# Designing a helical minibinder against an Acinetobacter head decoration protein

This site on the Acinetobacter head decoration protein posed a problem of mixed chemistry. Acidic side chains, small hydrophobic groups and exposed backbone lay close together, largely on loops, and a 64-residue binder had to complement them from two helices. Every structure and effect described here was computed by structure prediction, and none was confirmed by experiment.

Target sequence: MVKSYVKKQVTSDWLAEELDGNHRPSRENVIIAVDQSLVDGQVVSYNSNKEIQAYSGAVSEVAAGIYTGKSVTTDSSNTANGVIVARIAKVVAENLVFKDGLTAGQEAAALDDLAKINITLVRLAYLA

Starting binder: SEEARELLIRLEHQIRRFIRHFREFVRAVREGDEDSIKEESMLLRSIARVMRRIIEAYEAVINQ

A model of the two together, with the target as the first chain:
Amino acid sequence: MVKSYVKKQVTSDWLAEELDGNHRPSRENVIIAVDQSLVDGQVVSYNSNKEIQAYSGAVSEVAAGIYTGKSVTTDSSNTANGVIVARIAKVVAENLVFKDGLTAGQEAAALDDLAKINITLVRLAYLA
Amino acid sequence: SEEARELLIRLEHQIRRFIRHFREFVRAVREGDEDSIKEESMLLRSIARVMRRIIEAYEAVINQ
């Protein structure tokens, strides 16, 4: 078996590499919780119903992945289908999107959570 | 210092990123593409926050 990586998409600010395959192995189909507004690159977690919400930095909250795709907004009554990058990817951490109001420490905690699921951080190689 | 230089390089990258998304925001407004207006608005705010943090870090380094 030969694993390969999909080259960075031209429009993606944050996704540097992911596992290549017919089923996009780094990605997961998910249900997005009510009352969410997510954009491409948003760091997310699962709520108690196993639905995706914007990572909020609560003490026991574990970041579960990164929302990918067109922006999505859910109202108070309806969930939506979505896709996240949930494993084995390289991302530009500085270009991820966080919910407003998080401290740098809360963001760092989320990045540590992502590293534990093999979403590793890279810097863009800009020449000095 | 090397730290200050690295921060300016990171700031330049974010400025270029901001300009790219600002141009898309302007296109979206011109064409009435409401989904893109919302998306680009959220991204521009996120980039602005990153730039502010870089500037604050730079100021801290040069005032040592």

Each step changed the best design so far, called the reference, and was judged against it. Changes are always in the binder, where position 6 and its successors up to 27 lie on helix 1, and positions 35 to 54 on helix 2.

## Contacts around target E94 and N95

Step 1 combined R17N and V50H and was expected to reduce affinity sharply. Binder R17 had formed a salt bridge with target D13 and hydrogen bonds with target N95, while binder V50 rested against target E94. The variant could not be placed reliably. The short, neutral asparagine may have failed to span the gap, although the histidine could also have contributed.

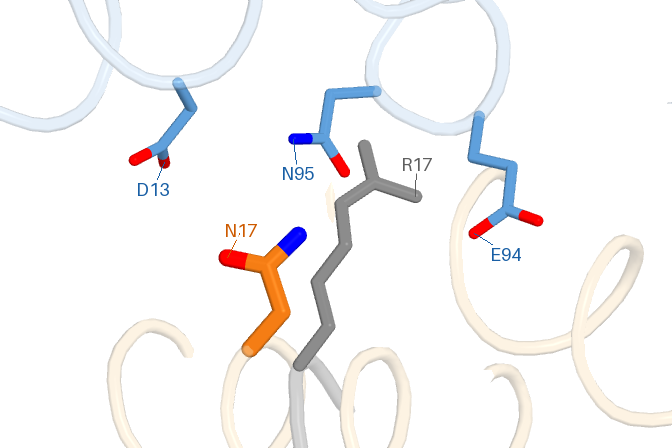
R17N near target D13, E94 and N95, with the old side chain gray, the new one orange and target residues blue. Dashes in these pictures mark polar contacts in a single prediction; the text counts only contacts that most of the models share.

In step 2, K38N and S46N left predicted affinity about the same, and neither was kept. Binder position 38 gave up a hydrogen bond to target T73. Binder N46 still lay against target V97 and added a hydrogen bond to the target L96 backbone, while binder R49 lost its bond to the target F98 backbone. Gains and losses may have cancelled.

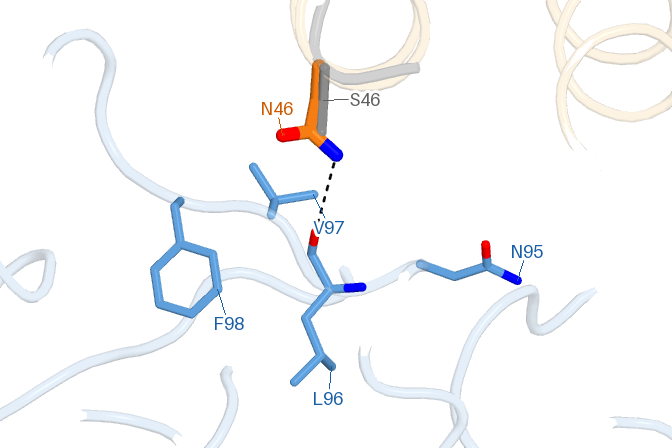
S46N beside target N95, L96, V97 and F98.

Step 3, R10K with R17K, also had little effect on predicted affinity and was set aside. Binder K10 preserved the salt bridge to target E94. Binder K17 lost the bridge to target D13 but still hydrogen-bonded to target N95, suggesting that a long, basic side chain could serve here without every arginine contact.

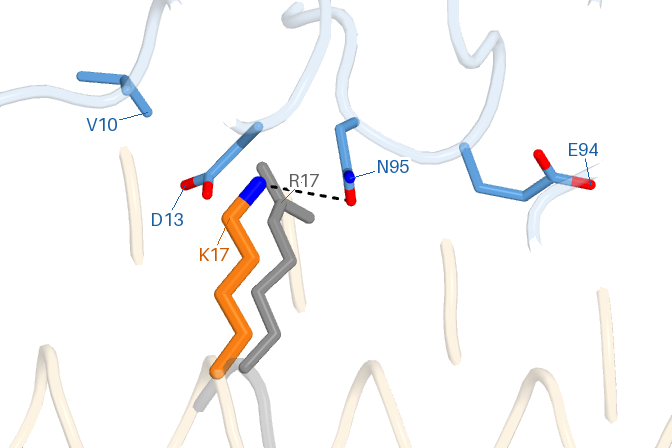
R17K with target V10, D13, E94 and N95.

## The charged margins and target Y126

E6D and R49K, in step 4, were expected to enhance affinity and entered the reference. Binder E6 had lacked a steady partner, whereas the shorter D6 formed a salt bridge with target R123. Binder K49 retained the bridge to target E107 but lost arginine's bond to the target F98 backbone. The new charge pair was a plausible source of the gain, though it was not tested alone.

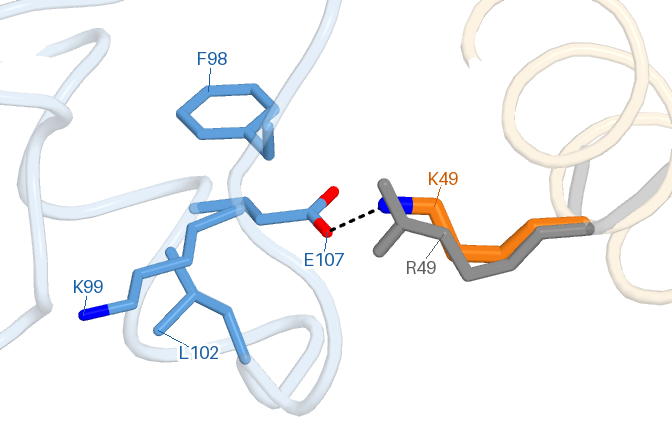
R49K among target F98, K99, L102 and E107.

A large reduction in affinity was expected from step 5, D6G with R17N, which was rejected. No dependable complex emerged. Glycine removed the carboxylate facing target R123 and may have loosened helix 1, while asparagine again shortened the side chain facing target D13 and N95.

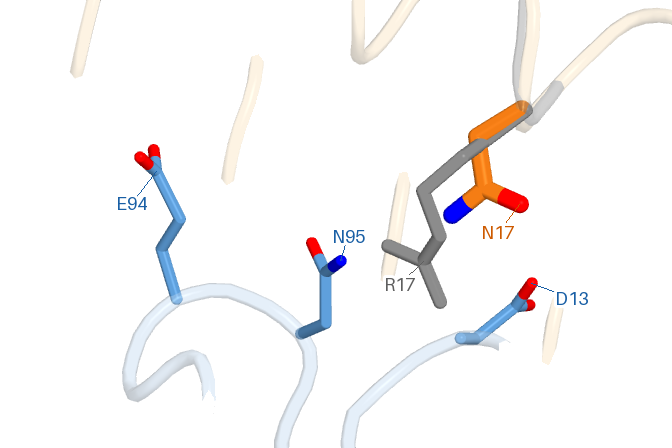
R17N near target D13, E94 and N95, with the variant superimposed on the earlier design's pose.

Step 6 introduced I9F and E24Q, with essentially unchanged predicted affinity, so the reference stood. Binder I9 had touched target Y126, but phenylalanine made no lasting contact, implying that this interaction was dispensable. Binder position 24 had no steady partner in either form.

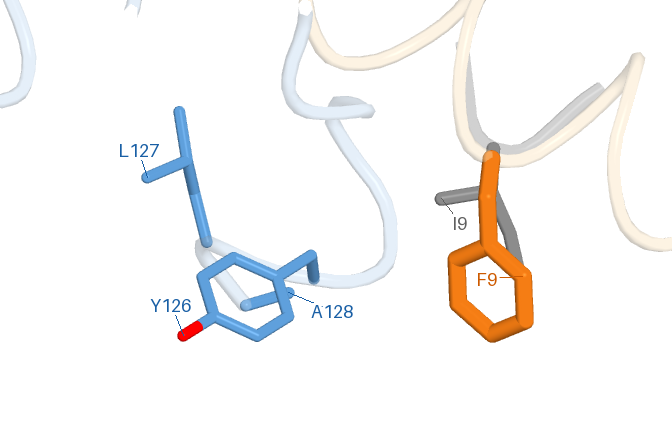
I9F near target Y126, L127 and A128.

The pairing of I9A and K49P in step 7 was expected to reduce affinity greatly and was discarded. The binding arrangement became uncertain. Proline was the likelier cause, since it disrupts helices and also removed the charge that had paired with target E107.

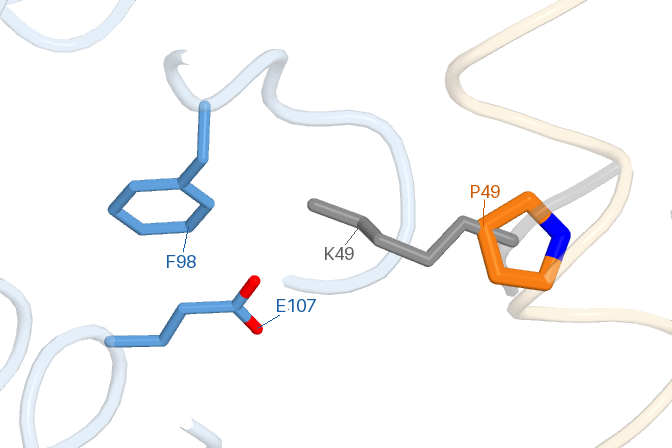
K49P near target F98 and E107.

## The surface around target V39 and V97

Step 8, M42H with S46Q, was expected to reduce affinity and was not adopted. Both new side chains touched target V97 and hydrogen-bonded to the target F98 backbone. However, binder position 42 left target S37 and V39, and binder L43 also lost contact with that valine. The added hydrogen bonds apparently did not repay the lost packing.

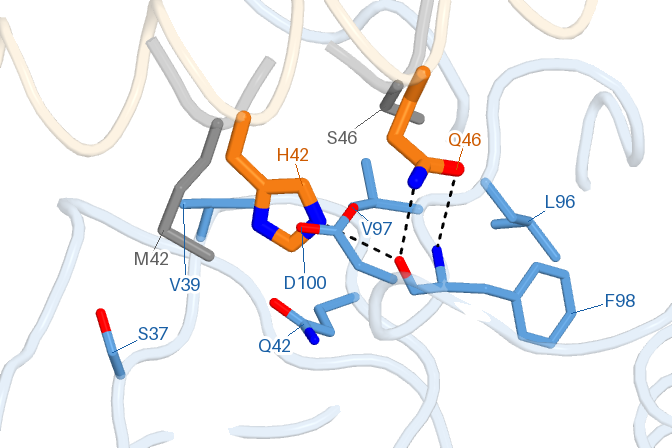
M42H and S46Q with target S37, V39, Q42, L96, V97, F98 and D100.

Step 9 brought together I9M, D35Q and L43H, which were expected to enhance affinity and were retained. Binder D35 had only grazed target S71, whereas the longer, neutral glutamine hydrogen-bonded to its side chain and backbone. Binder H43 maintained contact with target V39, and binder M9 lost touch with target Y126. Glutamine's reach offered the clearest explanation, although its effect was not isolated.

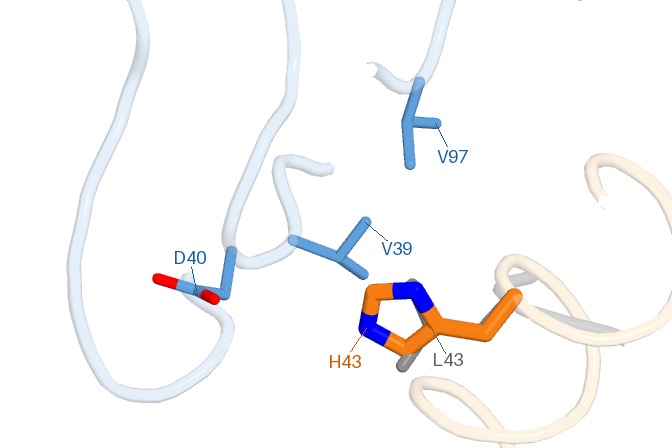
L43H beside target V39, D40 and V97.

## The periphery of the interface

Enhanced affinity was also expected from step 10, whose changes, E24L and I54L, were carried forward. Binder position 24 remained without a steady partner, and position 54 only brushed target E94 before and after. The contacts did not explain the gain.

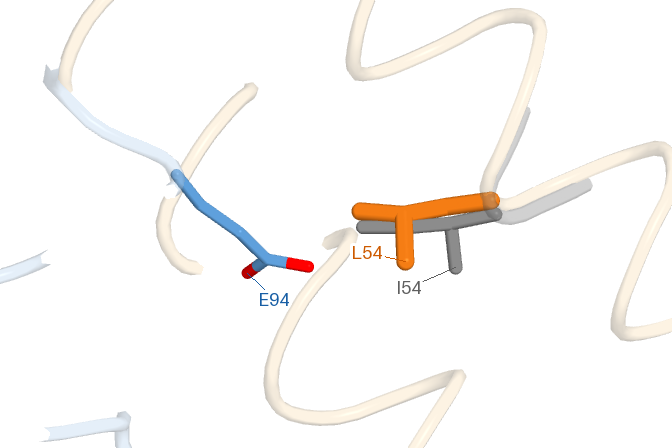
I54L near target E94.

In step 11, I19R and E40Q were expected to enhance affinity and joined the reference. Neither position contacted the target steadily, before or after. Elsewhere, binder Q35 exchanged its bond to the target S71 backbone for one to target T73, and binder E39 gained a hydrogen bond to target S71. The effect may have been indirect, perhaps through a more positive binder approaching an acidic surface.

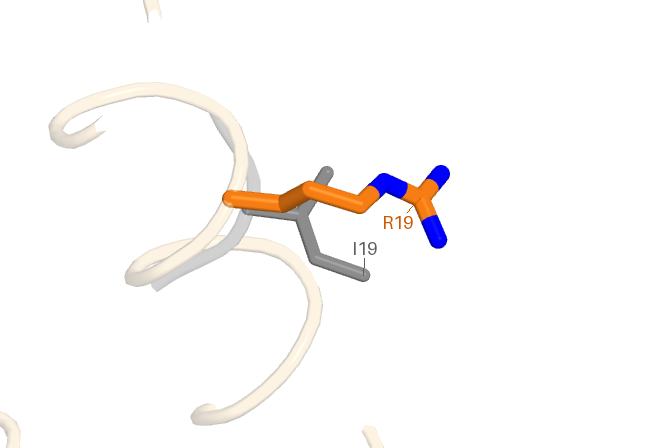
I19R, with no target residue close enough to be drawn.

## Contacts from target S71 to E107

Step 12 combined E39K, R53Q and L54I, was expected to reduce affinity severely, and was dropped. The prediction did not settle on a binding mode. Binder E39 had lain against target V39 and bonded to target S71, while binder R53 had touched target A104 and paired with target E107. Reversing one charge and removing the other probably mattered more than restoring isoleucine.

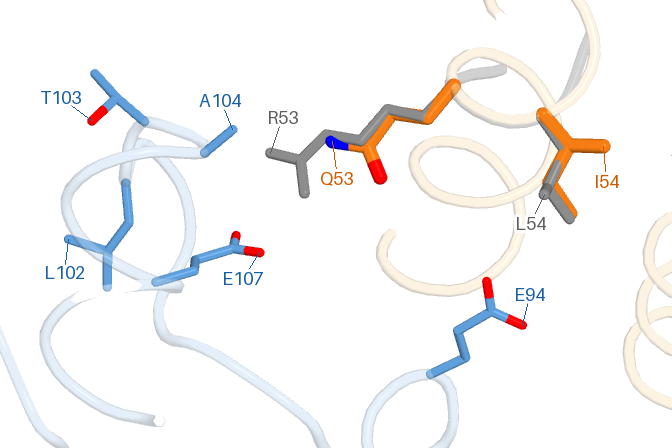
R53Q and L54I near target E94, L102, T103, A104 and E107, with the variant overlaid on the earlier design's pose.

R10H, Q14H and S46L, in step 13, were likewise expected to reduce affinity steeply and were rejected. No reliable complex was obtained. Histidine, mostly neutral, was probably a poor substitute for binder R10 opposite target E94. The changes also put at risk the hydrogen bonds from binder Q14 to target N95 and from binder S46 to the target L96 backbone.

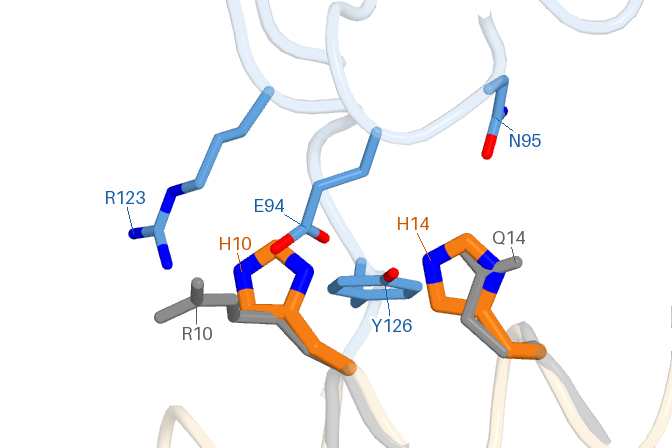
R10H and Q14H near target E94, N95, R123 and Y126, with the variant placed on the earlier design's pose.

For step 14, H13L, E39D and V50H, the expected result was a large reduction in affinity, and the reference stayed. Binder L13 settled against target Y126, and binder H50 hydrogen-bonded to the backbone of target E94 and L96. Binder D39 still touched target V39 and bonded to target S71, but packed less against that serine. Binder Q35 lost its bond to target S71, and binder M42 left target S37. The shorter acid or the bulkier histidine may have shifted helix 2, though the contacts hardly explained so large a loss.

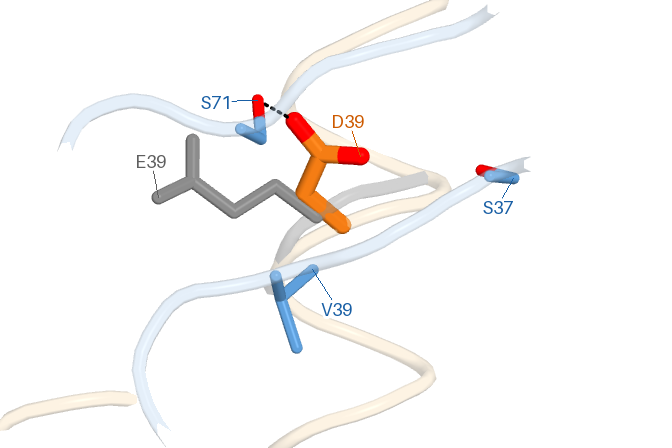
E39D with target S37, V39 and S71.

## The edge at target S37

Step 15, comprising E12A, R27Q and K38L, was expected to enhance affinity and became the reference. Binder positions 12 and 27 had no steady partners in either form. Binder K38 had hydrogen-bonded to target S37, whereas leucine only skimmed target S37 and T73. The contacts gave no clear reason for the gain, although alanine and leucine both favor helices.

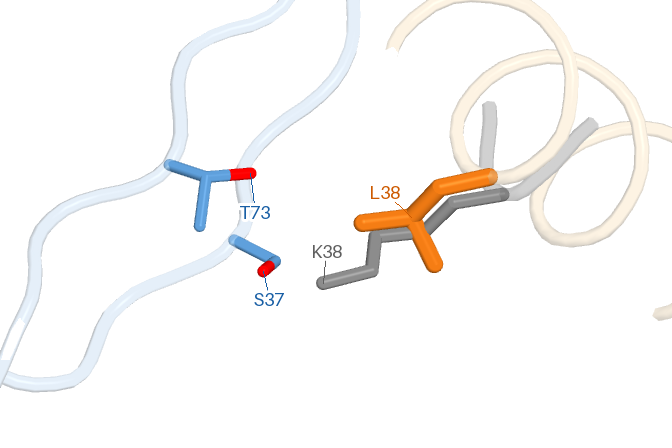
K38L beside target S37 and T73.

In step 16, Q14E, E39M and M42G were expected to reduce affinity drastically and were not kept. The binder's placement became uncertain. Glutamate put a negative charge by target N95 and the acidic E94, methionine could not reproduce the hydrogen bond to target S71, and glycine removed the side chain covering target S37 and V39. Any of these could have contributed.

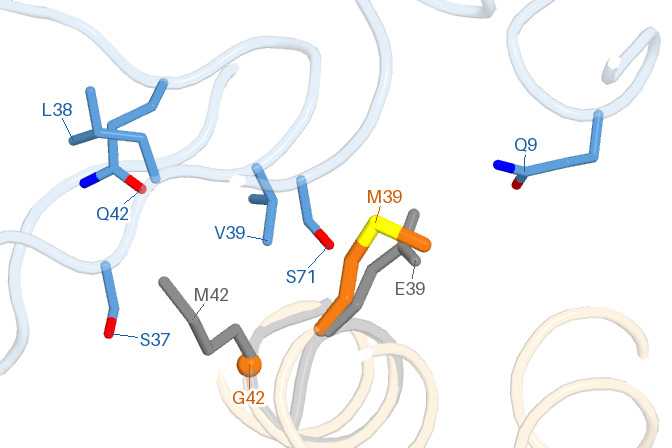
E39M and M42G near target Q9, S37, L38, V39, Q42 and S71, with the variant superimposed on the earlier design's pose.

## What the site asked of a binder

The best design came from step 15 and carried the changes from steps 4, 9, 10, 11 and 15. Its interface was predicted with confidence, and its expected affinity was far greater than that of the starting binder.

Final binder: SEEARDLLMRLAHQIRRFRRHFRLFVQAVREGDEQSILEQSMHLRSIAKVMRRLIEAYEAVINQ

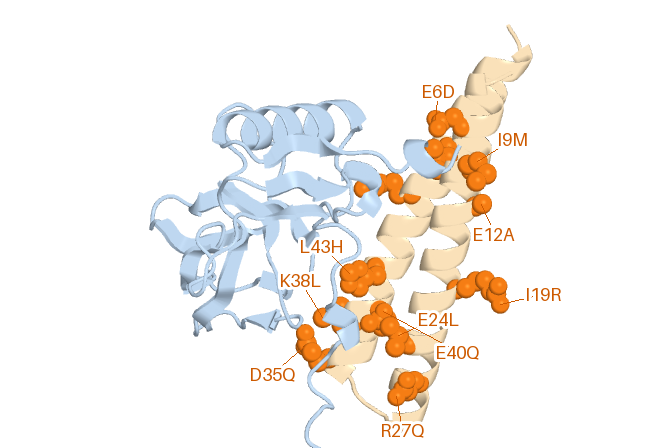
The final complex, with the target pale blue, the binder pale orange and side chains differing from the start shown as orange spheres.

The predictions favored long, basic side chains opposite the target's acids. Binder R10 paired with target E94, binder R17 and R20 with target D13, binder R45 with target D100, and binder K49 and R53 with target E107. Binder D6 supplied the opposite charge for target R123.

They also favored polar groups with enough reach, namely binder Q14 and R17 at target N95, binder Q35 at target S71 and T73, and binder E39 at target S71. Binder E39, M42 and H43 covered target V39, and a small polar residue at binder position 46 suited target V97.

Because changes were always grouped, the cautions remained inferences. The predictions argued against asparagine at binder position 17, replacing E39 or M42, bulky residues at 46 or 50, removing the positive charge at 10, 49 or 53, and placing glycine or proline in the helices. Extra hydrogen bonds to the target backbone were not favored when packing around target S37 and V39 was lost.